User: Which surface of the target does this minibinder cover? The target is ribosomal-protein-alanine N-acetyltransferase from Idiomarinaceae.

Target sequence: MKRDELSSERVFVANVERLTPDMMQIEKQAHAVPWSAQVFGLCFGGGYRVVGLYLLEASGAARIIGYSVVHKVLDELSLMNVAVDPEYRGRGFGRLLMDDMIACASDEQGALQWRIFLEVREGNASAIGLYESLGFEEVGRRPEYYQPARAGDSREDAVVMVLGD

Starting binder, 68 residues: MSDLSDDELIDRLVEAIQELYARNRKNMSIYYTDNGRPIIRYKGRRIDITGMTIEEIVEALEEILEEE

Predicted complex (target, then binder):
Amino acid sequence: MKRDELSSERVFVANVERLTPDMMQIEKQAHAVPWSAQVFGLCFGGGYRVVGLYLLEASGAARIIGYSVVHKVLDELSLMNVAVDPEYRGRGFGRLLMDDMIACASDEQGALQWRIFLEVREGNASAIGLYESLGFEEVGRRPEYYQPARAGDSREDAVVMVLGD
Amino acid sequence: MSDLSDDELIDRLVEAIQELYARNRKNMSIYYTDNGRPIIRYKGRRIDITGMTIEEIVEALEEILEEE
């Protein structure tokens, strides 16, 4: 797939130092059970890295349209959260955030130096498909891990996936 | 003043940000202060871009790229 089949929009990634209302708006819209501002805010402490995906507007202003949250413990990375503003889905931006995380875990020759773990709702076929396309493999499941997406539904299993095993 | 169109300046800005980030992924960040002032931070440098034109921002970032 050629690069020009993706949006040619003016996007870039950069580290995020502070939680903003725009990020909380994306969080509420992107996830069935969003993080609270308190939980998200804890990820601006040690051991965490928050990367924002920004759209550079014609005015020169940068608008955040997605983000990732990664936690490093010893020699392993855990993807704690990844979100793209629903208005911007389907343009390869989730993959762009994942590619950045993988690049951060790789040496100059592209060889992965750390294993990367994630957990995902078993019903999130789109996310699972993306992770599989990047080489993640299922290694386990956590029964009834996630709160139900809708009131009255049963809890949902997590699929545990790893890159670099 | 500048021979470049706004579109060309925006493309140069994106490229400069991308290059700074690629050189040191952990030390390039963007945030807004409580008063809404946009800040670019790179390797301990704090660049307050409030009121800067796109051309001024491009020049500032490209100067940092040349220093490295």

Advisor: It covers the target's strand from V11 to V16, the flanking R10, E17 and R18, and nearby residues including R49, L56 and D100. The binder lays its first helix, a loop and its first strand across this surface. The structures are predictions, and every verdict on binding is computed from them, not measured. Each mutant is built on and compared with the working design, the best so far.

User: The binder's Y21 touches the target's V13 and A14 and hydrogen-bonds to R49 and D100, while the binder's M28 pairs its backbone with target N15. In which direction do Y21N and M28A push binding?

Advisor: Sharply downward, in the prediction, so the starting design stays. The mutant cannot be placed reliably on the target. Asparagine is probably too short to replace the tyrosine, though M28A may contribute.

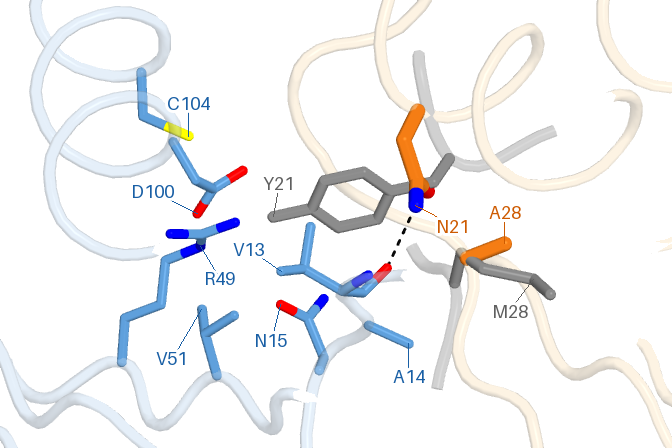
Y21N and M28A, with old side chains gray, new ones orange, and target residues, including A14, N15, R49 and D100, blue. These views use one predicted model apiece and draw its polar contacts as dashes; the discussion ignores those that don't recur across predictions.

User: In the binder's first helix, I10 rests against the target's R10, L56 and A58. How does I10L look for binding?

Advisor: Promising: predicted binding improves, and I10L enters the working design. Leucine keeps the same partners. Binder V14 trades target L56 for F12, and binder I54 reaches target S59. The different branching may let the helix settle more comfortably.

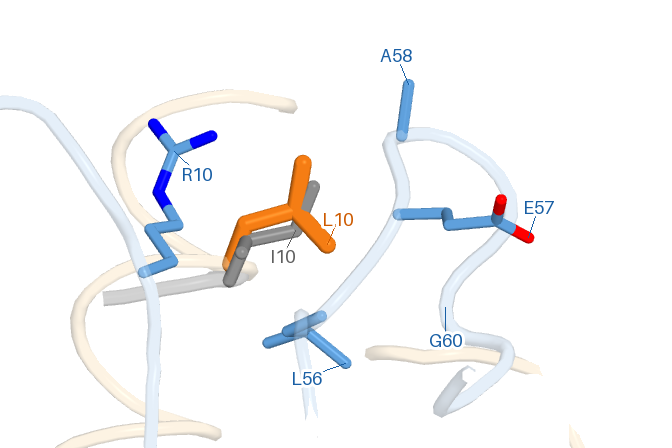
I10L beside the target's R10, L56 and A58.

User: The binder's loop residue R25 forms a salt bridge with target D100, touches C104, and hydrogen-bonds through its backbone to N15 and R49. Should I expect R25L to boost binding?

Advisor: No, expect a steep decline; R25 stays. Leucine makes no lasting contact with the target, plausibly because it lacks both the reach and the positive charge that suit D100.

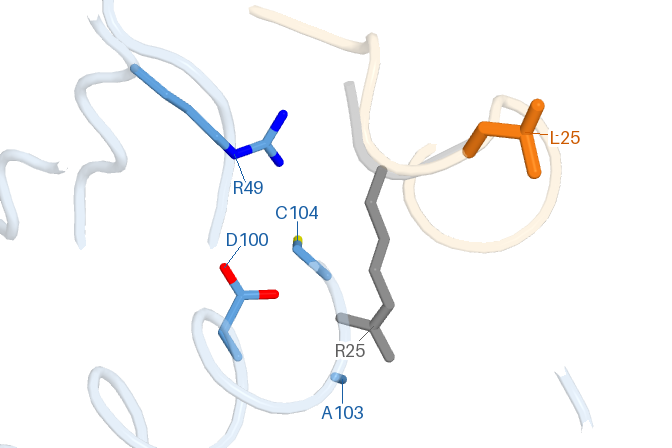
R25L near the target's R49, D100 and C104.

User: Binder M28 has its backbone bonds to target N15, while binder D48, in the third strand, has no regular target partner. Does the binder bind better with M28L and D48V?

Advisor: No, it is predicted to bind worse, and the pair is dropped. L28 preserves the bonds to N15. Binder I30 and Y32 gain contact with target Y54, while packing against target E17 by R41, and against S59 by I54, disappears. These shifts do not clearly explain the decline.

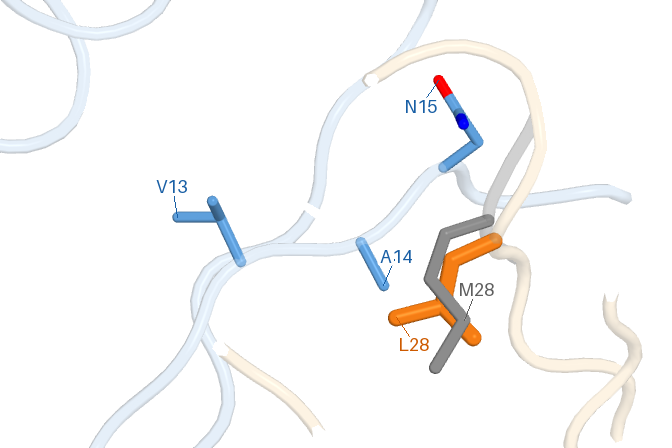
M28L alongside the target's V13, A14 and N15.

User: Binder D7 holds target R10 by a salt bridge and a backbone hydrogen bond, and binder Y31 lies against target E17 and R18. I'm curious whether D7Y with Y31F leaves the target bound more firmly.

Advisor: No, about as firmly in the model, so neither is kept. Y7 leans on R10 without those bonds, and F31 touches only E17. Either the lost interactions matter little or the new packing offsets them.

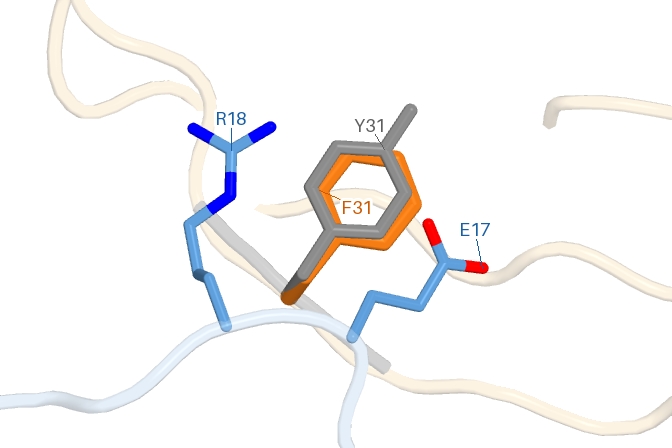
Y31F beside the target's E17 and R18.

User: In which direction does M28L alone push binding, given that position's backbone bonds to target N15?

Advisor: Nowhere; predicted binding stays put, and so does M28. Leucine retains the bonds and adds contact with target A14. This suggests that the earlier decline came from D48V or from the combination.

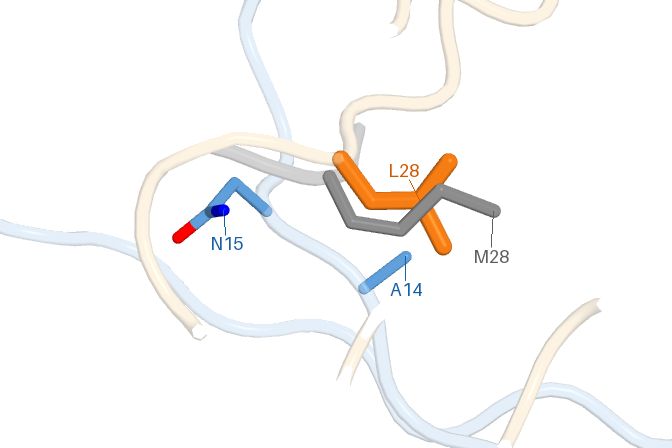
M28L with the target's A14 and N15.

User: Binder D3 has no stable target contact, I17 touches target F12, and K26 only grazes target N15 and R49. How do D3G, I17Y and K26Y look for binding?

Advisor: Promising: computed binding improves, and all three join the working design. G3 stays clear of the target, Y17 meets F12, and Y26 rests on R49. Binder V14, Q18 and I30 also gain contacts with target V11, F12 and Y54, respectively. Aromatic rings may offer phenylalanine and arginine broader surfaces, but no single mutation can take the credit.

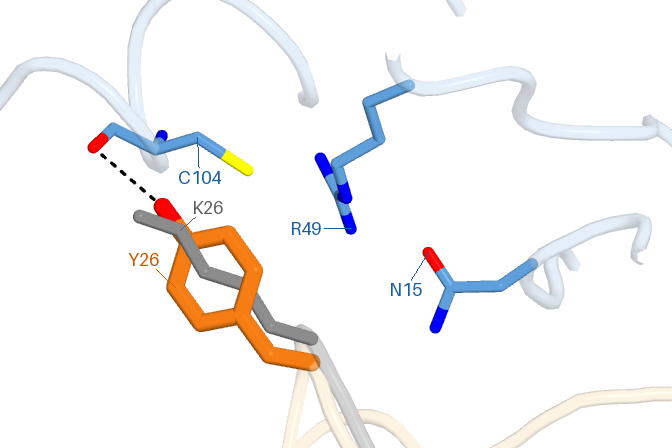
K26Y near the target's N15, R49 and C104.

User: Binder R25 still bridges to target D100 and touches C104. Should I expect R25Y to boost binding?

Advisor: No, expect a large decline, so arginine remains. No dependable bound arrangement emerges. Bulk and a hydroxyl apparently cannot stand in for a flexible, positively charged side chain here.

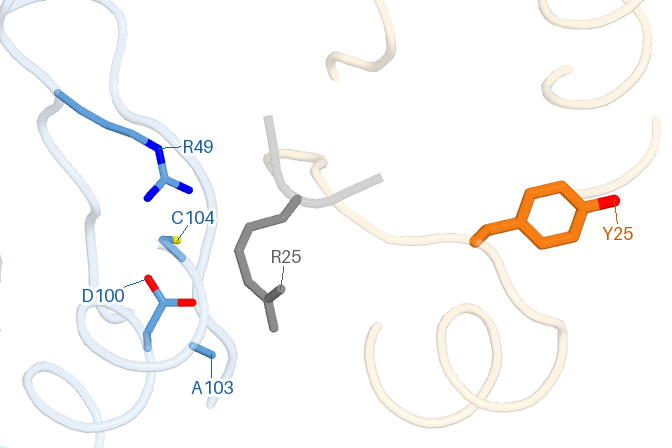
R25Y laid onto the working design's pose, near the target's R49, D100 and C104.

User: On the first helix, binder D11 makes a salt bridge with target R10. Does the binder bind better with D11F?

Advisor: No, worse by prediction, and D11 is retained. Phenylalanine finds no consistent partner, and binder D7 loses its backbone bond to R10. The aspartate may help hold that arginine in position.

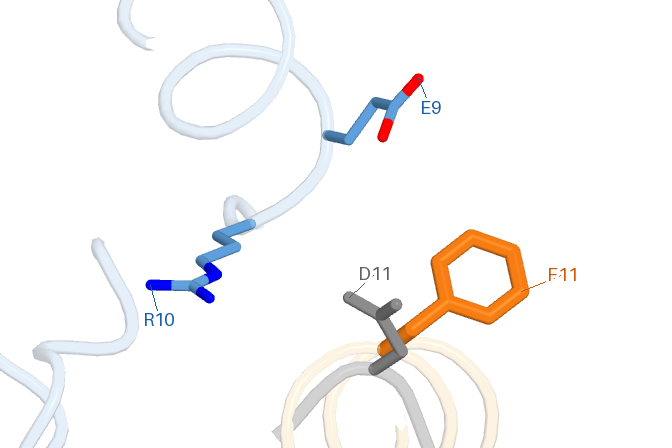
D11F beside the target's E9 and R10.

User: Besides that D11 bridge, binder S29 touches target N15 and hydrogen-bonds to E17. I'd appreciate your insight on whether D11W with S29L leaves the target bound more firmly.

Advisor: No, far less firmly, the prediction says, and both are discarded. The binder's placement becomes too uncertain to read contacts from. Replacing two polar partners of charged residues with hydrophobic ones is a plausible cause, though their shares are unknown.

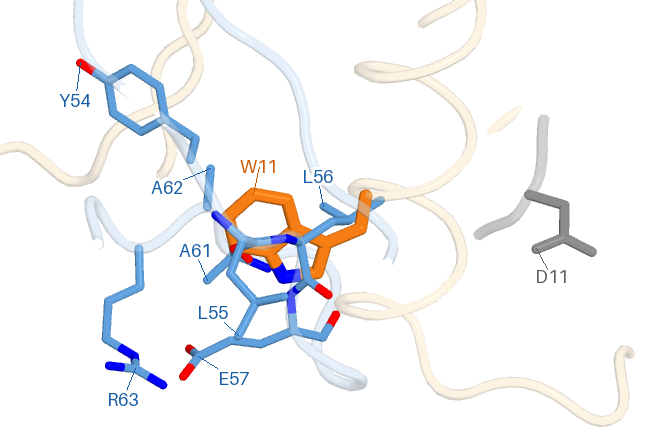
D11W laid onto the working design's pose, with target residues including Y54, L56 and A62.

User: Binder M28 still pairs with target N15. In which direction does M28L push binding now that Y17 and Y26 are present?

Advisor: Nowhere; modelled binding holds level, and methionine stays. Leucine again keeps the N15 bonds and touches target A14, while binder Q18 and I54 lose target F12 and G60, respectively. Backbone pairing seems equally available to either side chain.

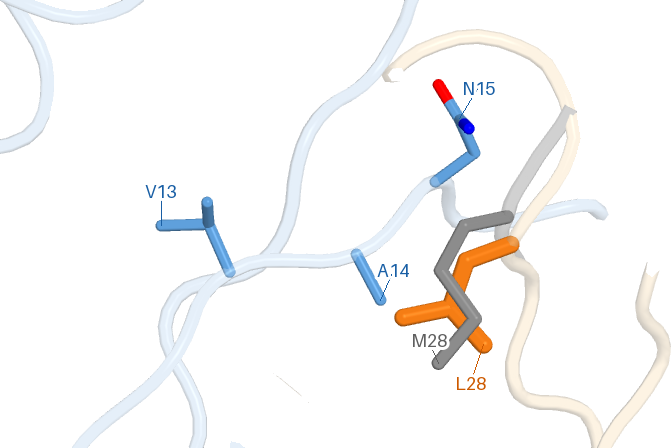
M28L next to the target's V13, A14 and N15.

User: Binder Y32 bonds through its backbone to target R18 and through its side chain to the backbone of A62. Binder P38, in the second strand, has no lasting target contact. How do Y32D and P38Q look?

Advisor: Promising: binding is predicted to improve, and both are carried forward. D32 keeps the R18 bond, while Q38 touches A62 and takes over the bond to its backbone. Binder I30 gains backbone pairing with target E17, M28 meets target A14, and I57 replaces I54 against target G60, although R25 loses its backbone bond to target R49. Longer strand pairing may explain the gain, which belongs to the two mutations jointly.

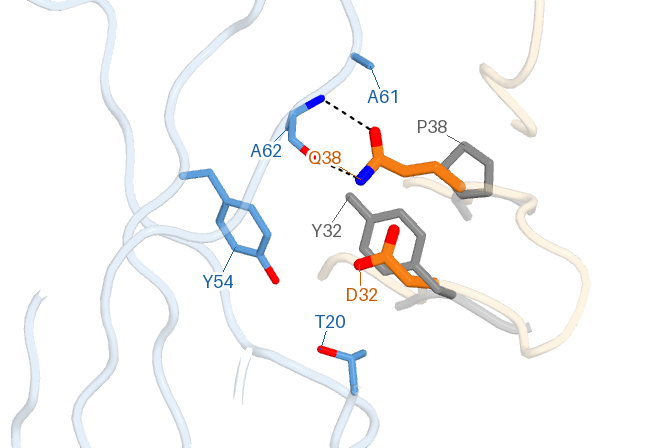
Y32D and P38Q near the target's T20, Y54 and A62.

User: Binder D7 bridges to target R10, and M28 now touches target A14 while pairing with N15. Should I expect D7Q with M28Q to boost binding?

Advisor: No, expect a decline; the working design stands. Q7 keeps the backbone bond but not the salt bridge. Q28 still contacts A14 and N15 but loses the backbone-to-backbone bond, and binder V14 leaves target V11. Weakened strand pairing could be responsible, although neither mutation is tested alone.

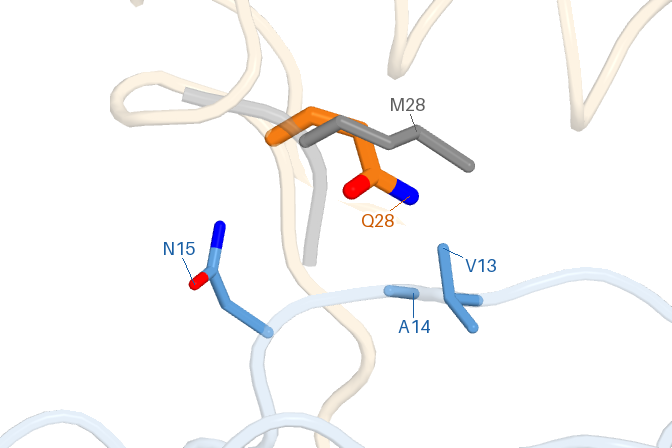
M28Q alongside the target's V13, A14 and N15.

User: Binder R25 bridges to target D100, bonds to N15, and lies against C104 and the like-charged R49. Binder E19 has no regular target partner, and T33 just brushes target R18. Does the binder bind better with E19R, R25I and T33I?

Advisor: No, much worse in the prediction, so none is adopted. I25 keeps N15 and C104 but loses D100 and R49, and binder M28 leaves target A14. R19 and I33 gain no contacts. The missing salt bridge is the likeliest cause, given the other R25 mutants.

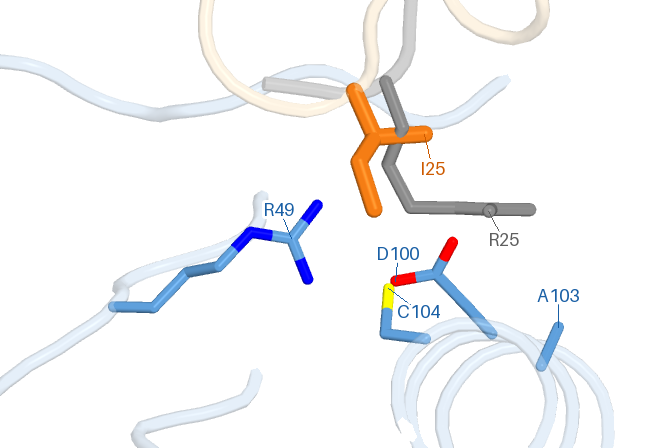
R25I near the target's R49, D100 and C104.

User: Binder S29 touches target N15 and hydrogen-bonds to E17, and I54, in the binder's second helix, touches target S59. I'm curious whether S29N with I54R holds the target more firmly.

Advisor: No, just as firmly, as computed, and neither is taken up. N29 touches N15 and E17 without the hydrogen bond, while R54 keeps S59 and bonds to the backbone of target A58. Binder M28 loses target A14. The gains and losses may cancel.

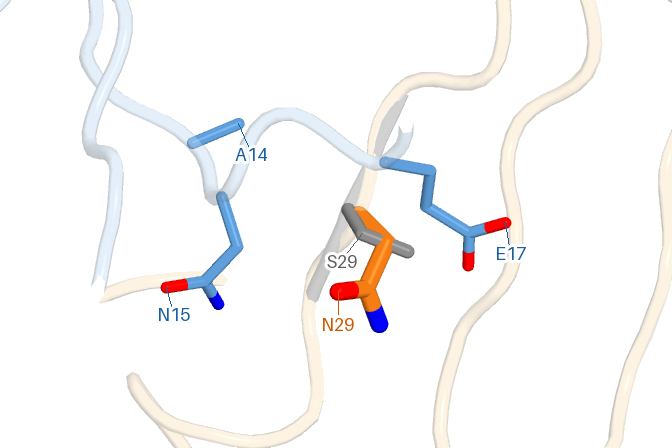
S29N beside the target's A14, N15 and E17.

User: Binder D7 bridges to target R10, L13 touches target L56, and Y17 meets target F12. In which direction do D7S, L13I and Y17F push binding?

Advisor: Nowhere; predicted binding is about the same, and the working design is unchanged. S7 hydrogen-bonds to R10 through both backbone and side chain, and I13 and F17 keep their partners. The charge at position 7 and the hydroxyl at 17 appear dispensable in this combination.

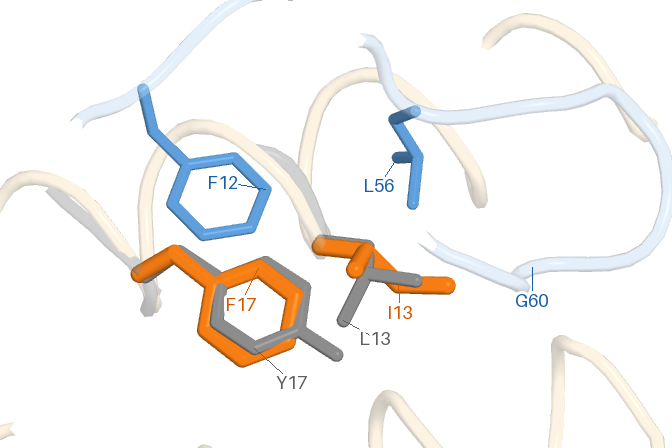
Y17F and L13I with the target's F12, L56 and G60.

User: Which design comes out best overall?

Advisor: The one carrying D3G, I10L, I17Y, K26Y, Y32D and P38Q. It is predicted to bind far better than the start, with a confidently modelled interface.

Its sequence: MSGLSDDELLDRLVEAYQELYARNRYNMSIYDTDNGRQIIRYKGRRIDITGMTIEEIVEALEEILEEE

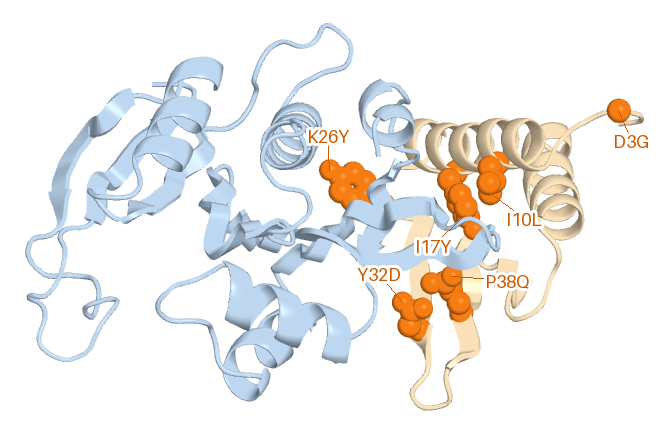
The final complex, with the target pale blue, the binder pale orange, and side chains that differ from the start as orange spheres.

User: What does this target want from a binder?

Advisor: The predictions favor arginine at binder position 25, facing target D100, and aspartate at 11, facing target R10. Tyrosine at 21, bonding to target R49 and D100, also looks important, though that evidence comes from a double mutant. Along the helix they favor leucine at 10 and hydrophobic residues at 13 and 14, covering target L56 and F12. Aromatic residues at 17 and 26, against target F12 and R49, belong to one favorable combination, and D32 with Q38 forms another.

They also favor backbone pairing of binder positions 28 and 30 with target N15 and E17, with methionine or leucine at 28 and a small polar residue at 29. Binder positions 7, 31 and 54 appear more tolerant. The changes to avoid are hydrophobic or aromatic replacements at 25 and 11, and probably shortening Y21, disturbing the strand pairing, or introducing D48V, even though that residue has no regular contact with the target.